Designing an antibody against a YcfA-like protein

A methionine on a helix of the YcfA-like protein from Selenomonas artemidis gives this site its character, with aromatic side chains from each heavy-chain loop of our starting antibody Fv gathered around it. Every structure here is predicted, and every verdict on binding is computed from those structures rather than measured.

The target: MWMKKSELIKLLKKYGCTLVREGGNHEIWANKDDERFSVSRTKKEVPMPVVMKILKQAGIKDAGDDSI

The starting antibody: VH: QVQLQESGPGLVKPSETLSLTCTVSGGSVNSIFSSWGWIRQPPGKGLEWIGSIYQEEYPEYNPSLKSRVTISVDTSKNQFSLKMNSMTAADTAVYYCARGKWFFLEDRSGGVVAVFDYWGQGTLVTVSS VL: QSALTQPPSVSGAPGQRVAISCTGSSANIGADNPVHWYQQLPRTAPKLLIYGNSNRASGVPDRFSGSQSGTSASLVITGLQPEDEADYFCQSDFGPNRPAVFGTGTKVTVL

In silico complex, binder last:
Amino acid sequence: MWMKKSELIKLLKKYGCTLVREGGNHEIWANKDDERFSVSRTKKEVPMPVVMKILKQAGIKDAGDDSI
Amino acid sequence: QVQLQESGPGLVKPSETLSLTCTVSGGSVNSIFSSWGWIRQPPGKGLEWIGSIYQEEYPEYNPSLKSRVTISVDTSKNQFSLKMNSMTAADTAVYYCARGKWFFLEDRSGGVVAVFDYWGQGTLVTVSS
Amino acid sequence: QSALTQPPSVSGAPGQRVAISCTGSSANIGADNPVHWYQQLPRTAPKLLIYGNSNRASGVPDRFSGSQSGTSASLVITGLQPEDEADYFCQSDFGPNRPAVFGTGTKVTVL
């Protein structure tokens, strides 16, 4: 399962993340607390496991999103 | 606390389309860290994953069934649905809906898994003339 | 694709140890491809038992344990109880280009 990078960017912006700078292969983003994380610059689609890691690094949570 | 319940007809004629709905309570079909799946089990046989959907736009299907399966979400009713075309007797099975939860194994930069942690009770669908 | 291979049945007396194998290929079981296990009691829906090879789901007794080596996984039940009589299914984890695949299922009989 894959998500379009454009849709991932929309989610990141919706939750208050901002693009800080672009590098060769990666973009650097910051969440609302100015914590930095990277997103691949060159790929149009992102595997869902990678999407989930990025959303976690962005500090995004579901209500009741605890362990099983 | 999440609960899922299948609804739909228990009898389908050969060549017709199966339509099932799963109602979700105690959680949202728009959950960021959940997906919503359909699994079937022919009587006395094993489990077969049919497909899953993330939110409204990201379905994934079993390649052997992909040509005749559609999964969709109705956010306003907190439901997700299965349509399966061209039903045959081989499609007679108990149909389950389930929540696929994304979990982070102990390393935040490490493993991420998706597991079916809540299941509906199942509904038997018989394909018969 | 192909189902993961499990023995059709295993049996043991109460208090004994049984082991259930789950055999796949390098395409679906390995270091980056963990295995999950489900218990299906008679006439009920499957229930998550083990995830990520060896992590027990909430409420699962510690007599259930899982492991993975190479392209195979194993579920072990120690101190076998009558209520453990059920069907057990392994499942390969989803990947970018890998569908979810269930094992063929194993019936555990308590003698």
């Amino acid at each position: 399962m894959w998500m379009k990078k454009s849709e991932l960017i929309k989610l990141l912006k919706k939750y208050g993340c901002t693009l800080v700078r672009e590098g060769g292969n990666h973009e650097i983003w910051a969440n609302k607390d100015d914590e930095r994380f990277s997103v691949s610059r060159t790929k149009k689609e992102v595997p869902m496991p990678v999407v989930m890691k990025i959303l976690k690094q962005a500090g995004i949570k579901d209500a009741g999103d605890d362990s099983i | 606390q999440v609960q899922l319940q299948e609804s739909g007809p228990g009898l389908v004629k050969p060549s017709e389309t199966l339509s099932l709905t799963c109602t979700v309570s105690g959680g949202s079909v728009n959950s960021i860290f959940s997906s919503w799946g359909w699994i079937r089990q022919p009587p006395g046989k094993g489990l077969e994953w049919i497909g899953s959907i993330y939110q409204e736009e990201y379905p994934e299907y079993n390649p052997s069934l992909k040509s005749r399966v559609t999964i969709s979400v109705d956010t306003s009713k907190n439901q997700f649905s299965l349509k399966m075309n061209s039903m045959t007797a081989a499609d007679t099975a108990v149909y389950y809906c389930a929540r696929g939860k994304w979990f982070f194994l102990e390393d935040r930069s490490g493993g991420v898994v998706a597991v079916f942690d809540y299941w509906g009770q199942g509904t038997l669908v018989t394909v018969s003339s | 694709q192909s189902a993961l291979t499990q023995p059709p049945s295993v049996s043991g007396a109460p208090g004994q140890r049984v082991a259930i194998s789950c055999t796949g290929s390098s395409a679906n079981i390995g270091a980056d491809n963990p295995v999950h296990w489900y218990q299906q009691l008679p006439r009920t829906a499957p229930k998550l038992l083990i995830y990520g090879n060896s992590n027990r789901a909430s409420g699962v007794p510690d007599r259930f344990s899982g492991s993975q080596s190479g392209t195979s996984a194993s579920l072990v039940i120690t101190g076998l109880q009558p209520e453990d009589e059920a069907d057990y299914f392994c499942q390969s984890d989803f990947g970018p280009n890998r569908p979810a695949v269930f094992g063929t299922g194993t019936k555990v009989t308590v003698l």

Numbering is sequential along each chain, with no antibody scheme, making that methionine the target's Met52. Each step makes replacements in the best design so far, the working design.

We begin with heavy-chain S31I, Y54I, G110N and V115S, and the variant is expected to be a much weaker binder. Originally, heavy-chain Ser31 hydrogen-bonds to target Asp62, while heavy-chain Tyr54, in CDR-H2, lies against the target's Met1, Met3, Met48 and Met52. Isoleucine offers neither hydroxyl nor ring, but the variant cannot be placed reliably, so the cause stays open.

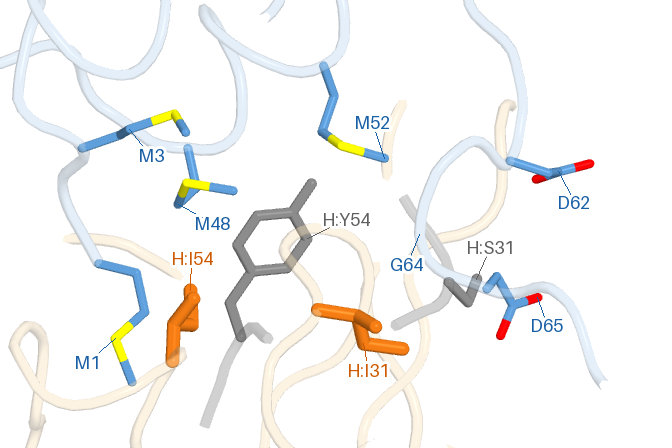
Heavy-chain Y54I and S31I near target Met48, Met52 and Asp62, with old side chains gray, new ones orange and target residues blue. Dashes in these pictures mark polar contacts in a single prediction; only those that persist from model to model count as bonds in the text.

Next come heavy-chain Y54F, S109H and V115A with light-chain N97H. Again we expect a much weaker binder. Phenylalanine keeps the ring that meets the methionines, while histidine replaces an asparagine resting on target Trp2. With no trustworthy pose, we cannot single out the missing hydroxyl.

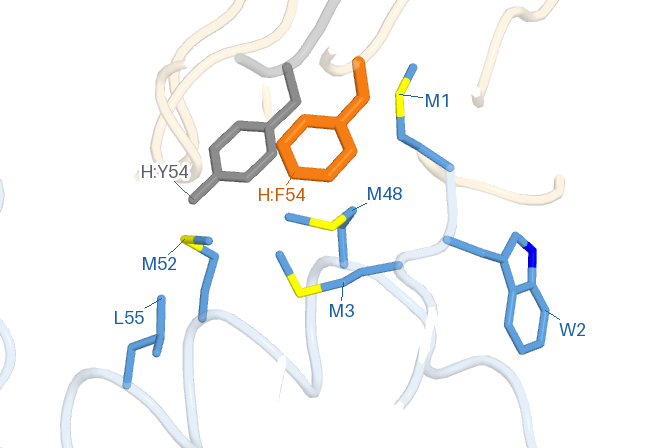
Heavy-chain Y54F among target Met1, Met3, Met48 and Met52.

Heavy-chain F33L, Y54V, F104I and G110D together are also expected to give a far weaker binder. The replaced rings all touch target Met52, and smaller aliphatic groups may cover it poorly, though the new arrangement is too uncertain to tell.

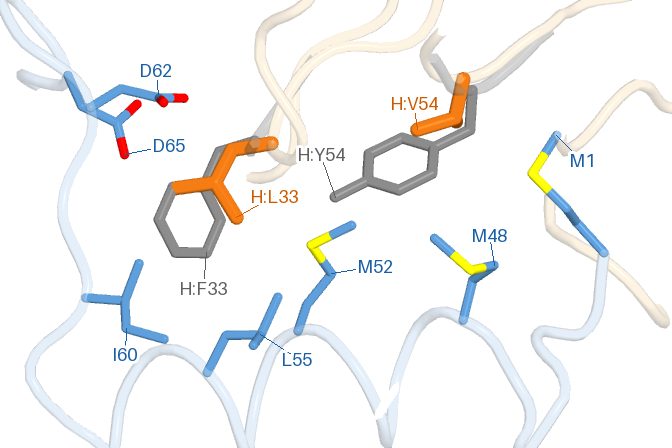
Heavy-chain F33L and Y54V, laid onto the earlier pose, near target Met52, Leu55 and Ile60.

With heavy-chain F103V alone, the antibody is expected to be a stronger binder. The CDR-H3 phenylalanine lies against Ser67 and Ile68 at the target's tail, and valine keeps only Ile68. A compact hydrophobic group may fit better here, although the contacts do not show why. This becomes the working design.

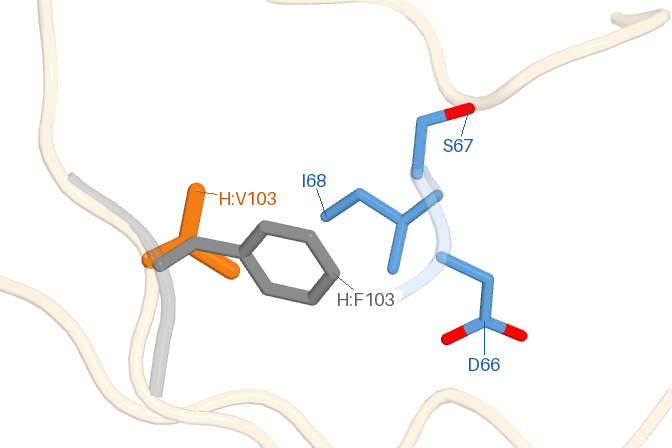
Heavy-chain F103V beside target Ser67 and Ile68.

Now take heavy-chain Y58N, F104Q and D117V with light-chain N97Y: a weaker binder is expected. Heavy-chain Tyr58 covers target Met1, Met3 and Glu7, whereas asparagine merely grazes Glu7. The glutamine likewise loses most of phenylalanine's hold on the helix, and the light-chain replacement gives up a hydrogen bond to target Trp2. The pose shifts, plausibly for want of aromatic packing, and we keep none of this.

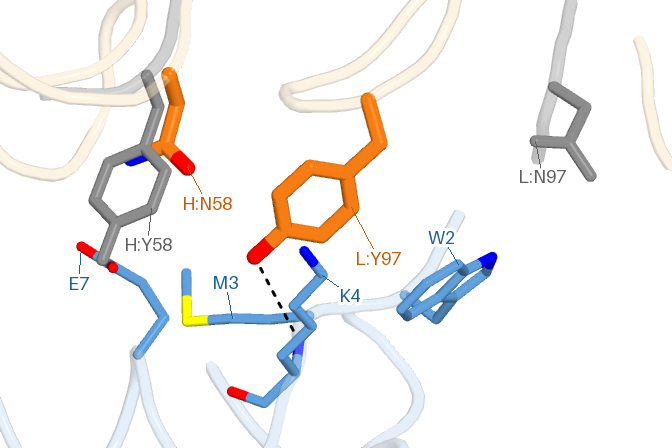
Heavy-chain Y58N and light-chain N97Y near target Trp2, Met3 and Glu7, with the old binder laid onto the new pose.

Pairing heavy-chain S35N with W102Y yields what is expected to be a stronger binder. Tyrosine retains tryptophan's contacts with target Met48 and Met52 but releases Pro49, and heavy-chain Val112 now reaches Met52. Perhaps the smaller ring lets CDR-H3 settle closer. Heavy-chain position 35 makes no lasting contact either way, yet may contribute indirectly. Both replacements stay.

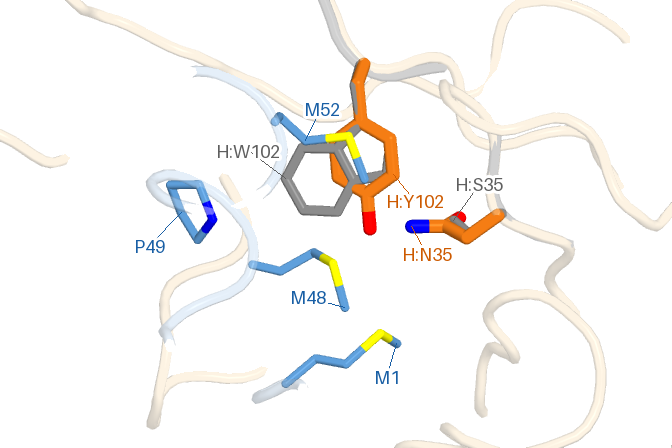
Heavy-chain W102Y and S35N with target Met1, Met48, Pro49 and Met52.

Within CDR-H3, heavy-chain V103M, F104L, E106L and V113I are expected to make a much weaker binder. The first two alter side chains that meet the target's tail and helix, while the others alter positions without steady contacts. No dependable pose emerges to explain the result, and the working design stands.

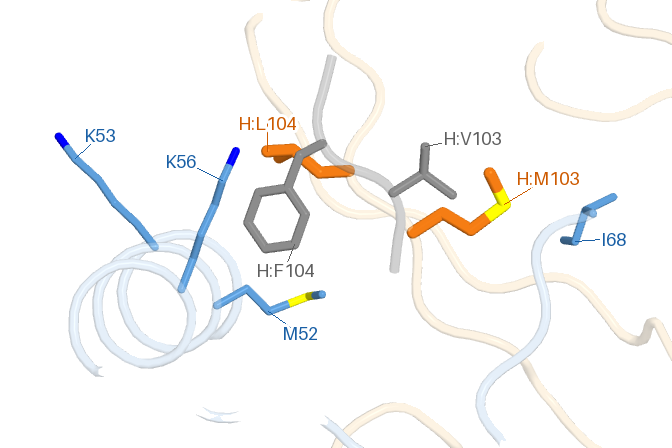
Heavy-chain F104L and V103M near target Met52, Lys53, Lys56 and Ile68.

The next step combines heavy-chain K101R, Y102W and F104E with light-chain P96I, and the expectation is a weaker binder. Heavy-chain Phe104 spans target Met52, Lys53 and Lys56, but glutamate keeps only Lys56, suggesting that an opposite charge does not substitute for a ring along those long side chains. The light-chain isoleucine also loses proline's backbone hydrogen bond with target Met1. Although the arginine gains a bond to the backbone of target Asp66, the set is dropped.

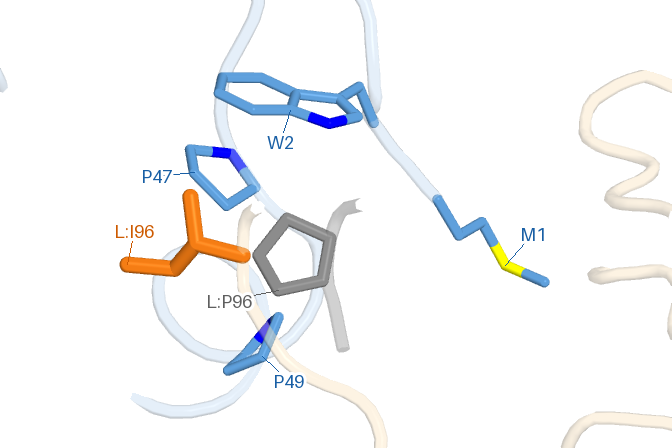
Light-chain P96I beside target Met1, Trp2 and Pro47.

In CDR-H1, heavy-chain I32T and F33W lead us to expect a weaker binder. Threonine preserves the backbone hydrogen bond to target Asp62 but loses isoleucine's packing against Tyr15, Ile60 and Asp62. Tryptophan spreads further over the target than phenylalanine, yet loses its own backbone bond to Asp62. The extra bulk apparently fails to repay those losses, so neither is kept.

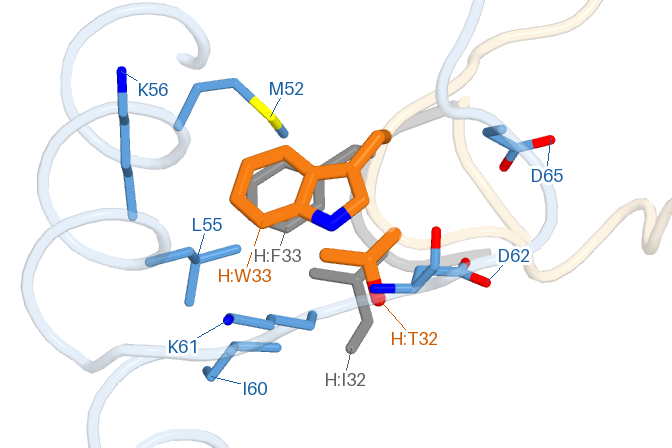
Heavy-chain F33W and I32T near target Leu55, Ile60 and Asp62.

After heavy-chain S34Y, E57K and P59T with light-chain D93V, the design is expected to be a stronger binder. Tyrosine reaches target Asp62, as serine did not, and hydrogen-bonds to it, while heavy-chain Ser31 and Ile32 surrender their bonds there. In CDR-H2, lysine turns a like-charge encounter with target Glu7 into a salt bridge. Either change could explain the gain, and the other two make little or no contact, but none is tested alone. All four enter the working design.

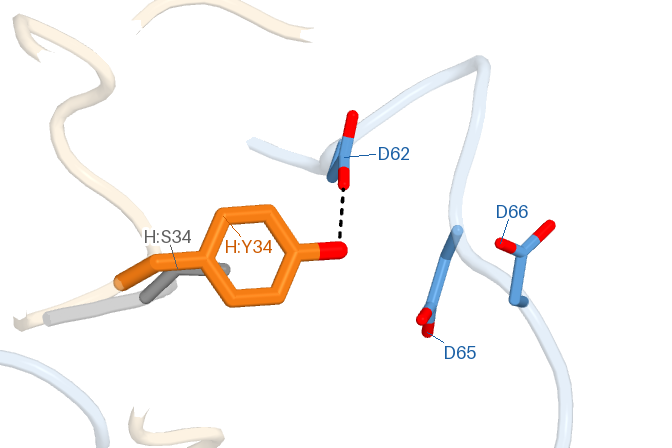
Heavy-chain S34Y beside target Asp62, Asp65 and Asp66.

From heavy-chain I32T, F104Y and G110P with light-chain N97M, we expect a weaker binder. Threonine keeps target Leu11 but again loses Tyr15. Proline, which has no amide hydrogen and restricts the loop, loses glycine's backbone bond to target Lys53. The new tyrosine bonds to the backbone of target Met52 but also lets go of Lys53. The losses seem to dominate, and we set the variant aside.

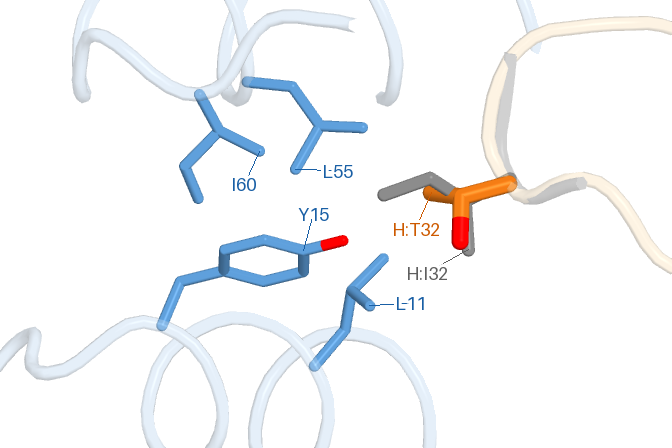
Heavy-chain I32T near target Leu11 and Tyr15.

Heavy-chain I53L, G110F and G111V, joined by light-chain S58K, are also expected to produce a weaker binder. The lysine forms a salt bridge with target Asp66, and the valine meets target Pro49 and Met52. However, backbone bonds to target Lys53 and Ile68 disappear, and heavy-chain Tyr54 leaves target Met3 and Met52. New contacts apparently come at the cost of better ones, so the working design is unchanged.

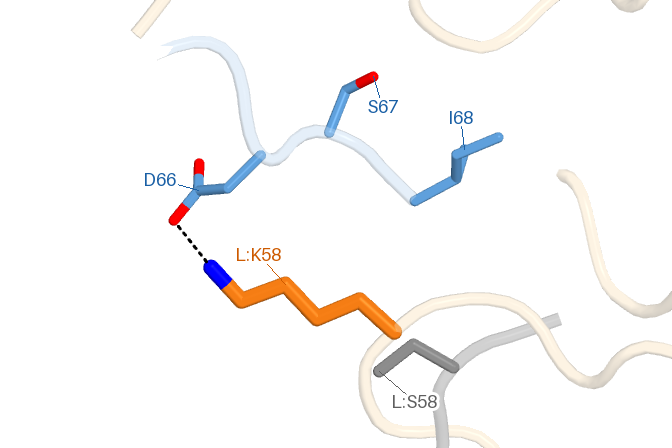
Light-chain S58K beside target Asp66, Ser67 and Ile68.

Consider heavy-chain F33H, Y58F, G111Y and D117S, a combination expected to be a much weaker binder. Histidine bonds to the backbone of target Asp62, but heavy-chain Tyr34 loses that aspartate as older CDR-H1 contacts return. Phenylalanine still covers target Met1 and Met3, while serine only brushes target Ile68, where aspartate packed. These changes do not clearly explain so large a drop. Nothing carries forward.

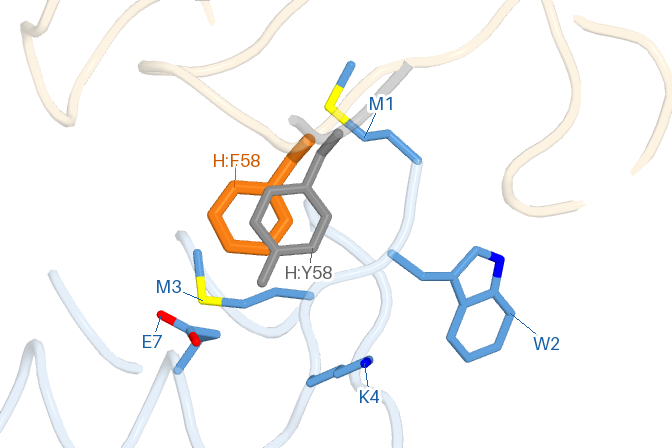
Heavy-chain Y58F near target Met1, Trp2, Met3 and Glu7.

With heavy-chain F33Y and R99P, a weaker binder is expected. The tyrosine reaches target Met52 and Leu55 and bonds to the backbone of Ile60, but heavy-chain Tyr34 again loses target Asp62. That exchange may be unfavorable, or the proline, which makes no steady contact, may distort the base of CDR-H3. We keep neither.

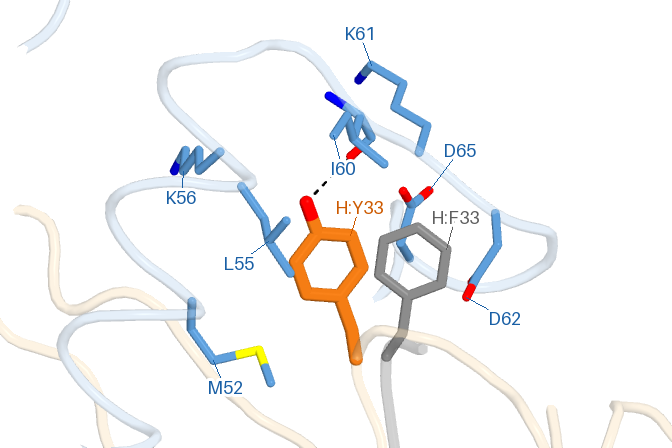
Heavy-chain F33Y among target Met52, Leu55, Ile60 and Asp62.

Heavy-chain E60S and G100L with light-chain D32G and A57P give a design expected to be a stronger binder. Serine stays against target Met1 without glutamate's hydrogen bond, and proline packs against target Ile68, which alanine only skimmed. The leucine and glycine make no steady contact. Elsewhere, light-chain Leu48 meets target Ile68, and heavy-chain Asn35 and Tyr102 reach target Met1 and Pro49, respectively. Closer packing may be the shared benefit, and all four are retained.

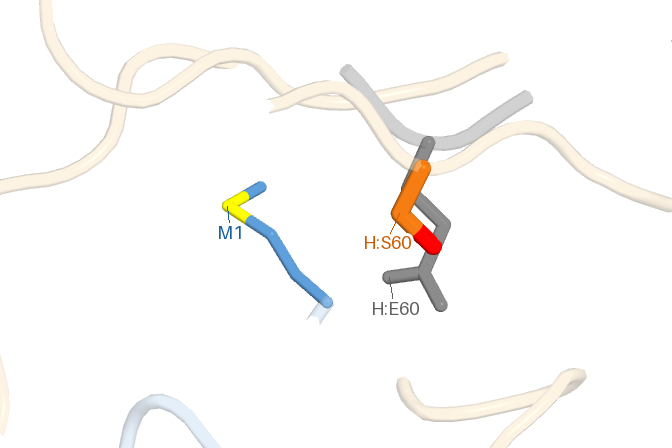
Heavy-chain E60S beside target Met1.

This working design is the best overall, and is expected to be a much stronger binder than the start. It carries heavy-chain S34Y, S35N, E57K, P59T, E60S, G100L, W102Y and F103V, with light-chain D32G, A57P and D93V.

Its sequence: VH: QVQLQESGPGLVKPSETLSLTCTVSGGSVNSIFYNWGWIRQPPGKGLEWIGSIYQEKYTSYNPSLKSRVTISVDTSKNQFSLKMNSMTAADTAVYYCARLKYVFLEDRSGGVVAVFDYWGQGTLVTVSS VL: QSALTQPPSVSGAPGQRVAISCTGSSANIGAGNPVHWYQQLPRTAPKLLIYGNSNRPSGVPDRFSGSQSGTSASLVITGLQPEDEADYFCQSVFGPNRPAVFGTGTKVTVL

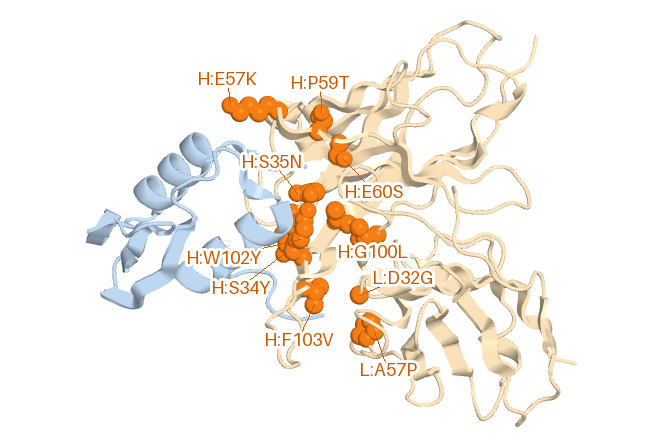
The final complex, with the target pale blue, the binder pale orange and side chains that differ from the start as orange spheres.

So what does this target want? The predictions favor aromatic cover for its methionines, from heavy-chain Tyr54, Tyr58, Tyr102 and Phe104. Around target Ile68, they favor compact hydrophobic groups, heavy-chain Val103 and light-chain Pro57, alongside light-chain Leu48 and Tyr51. They also favor partners for its acids: a hydrogen-bonding tyrosine at heavy-chain 34 for Asp62, and lysines at heavy-chain 57 and 101 for Glu7 and Asp65.

They favor keeping heavy-chain Ile32, Phe33 and a flexible Gly110, and they disfavor stripping rings from the methionine surface or facing target Glu7 with another acid. Only F103V is tested alone, so the other preferences remain inferences from replacements made together.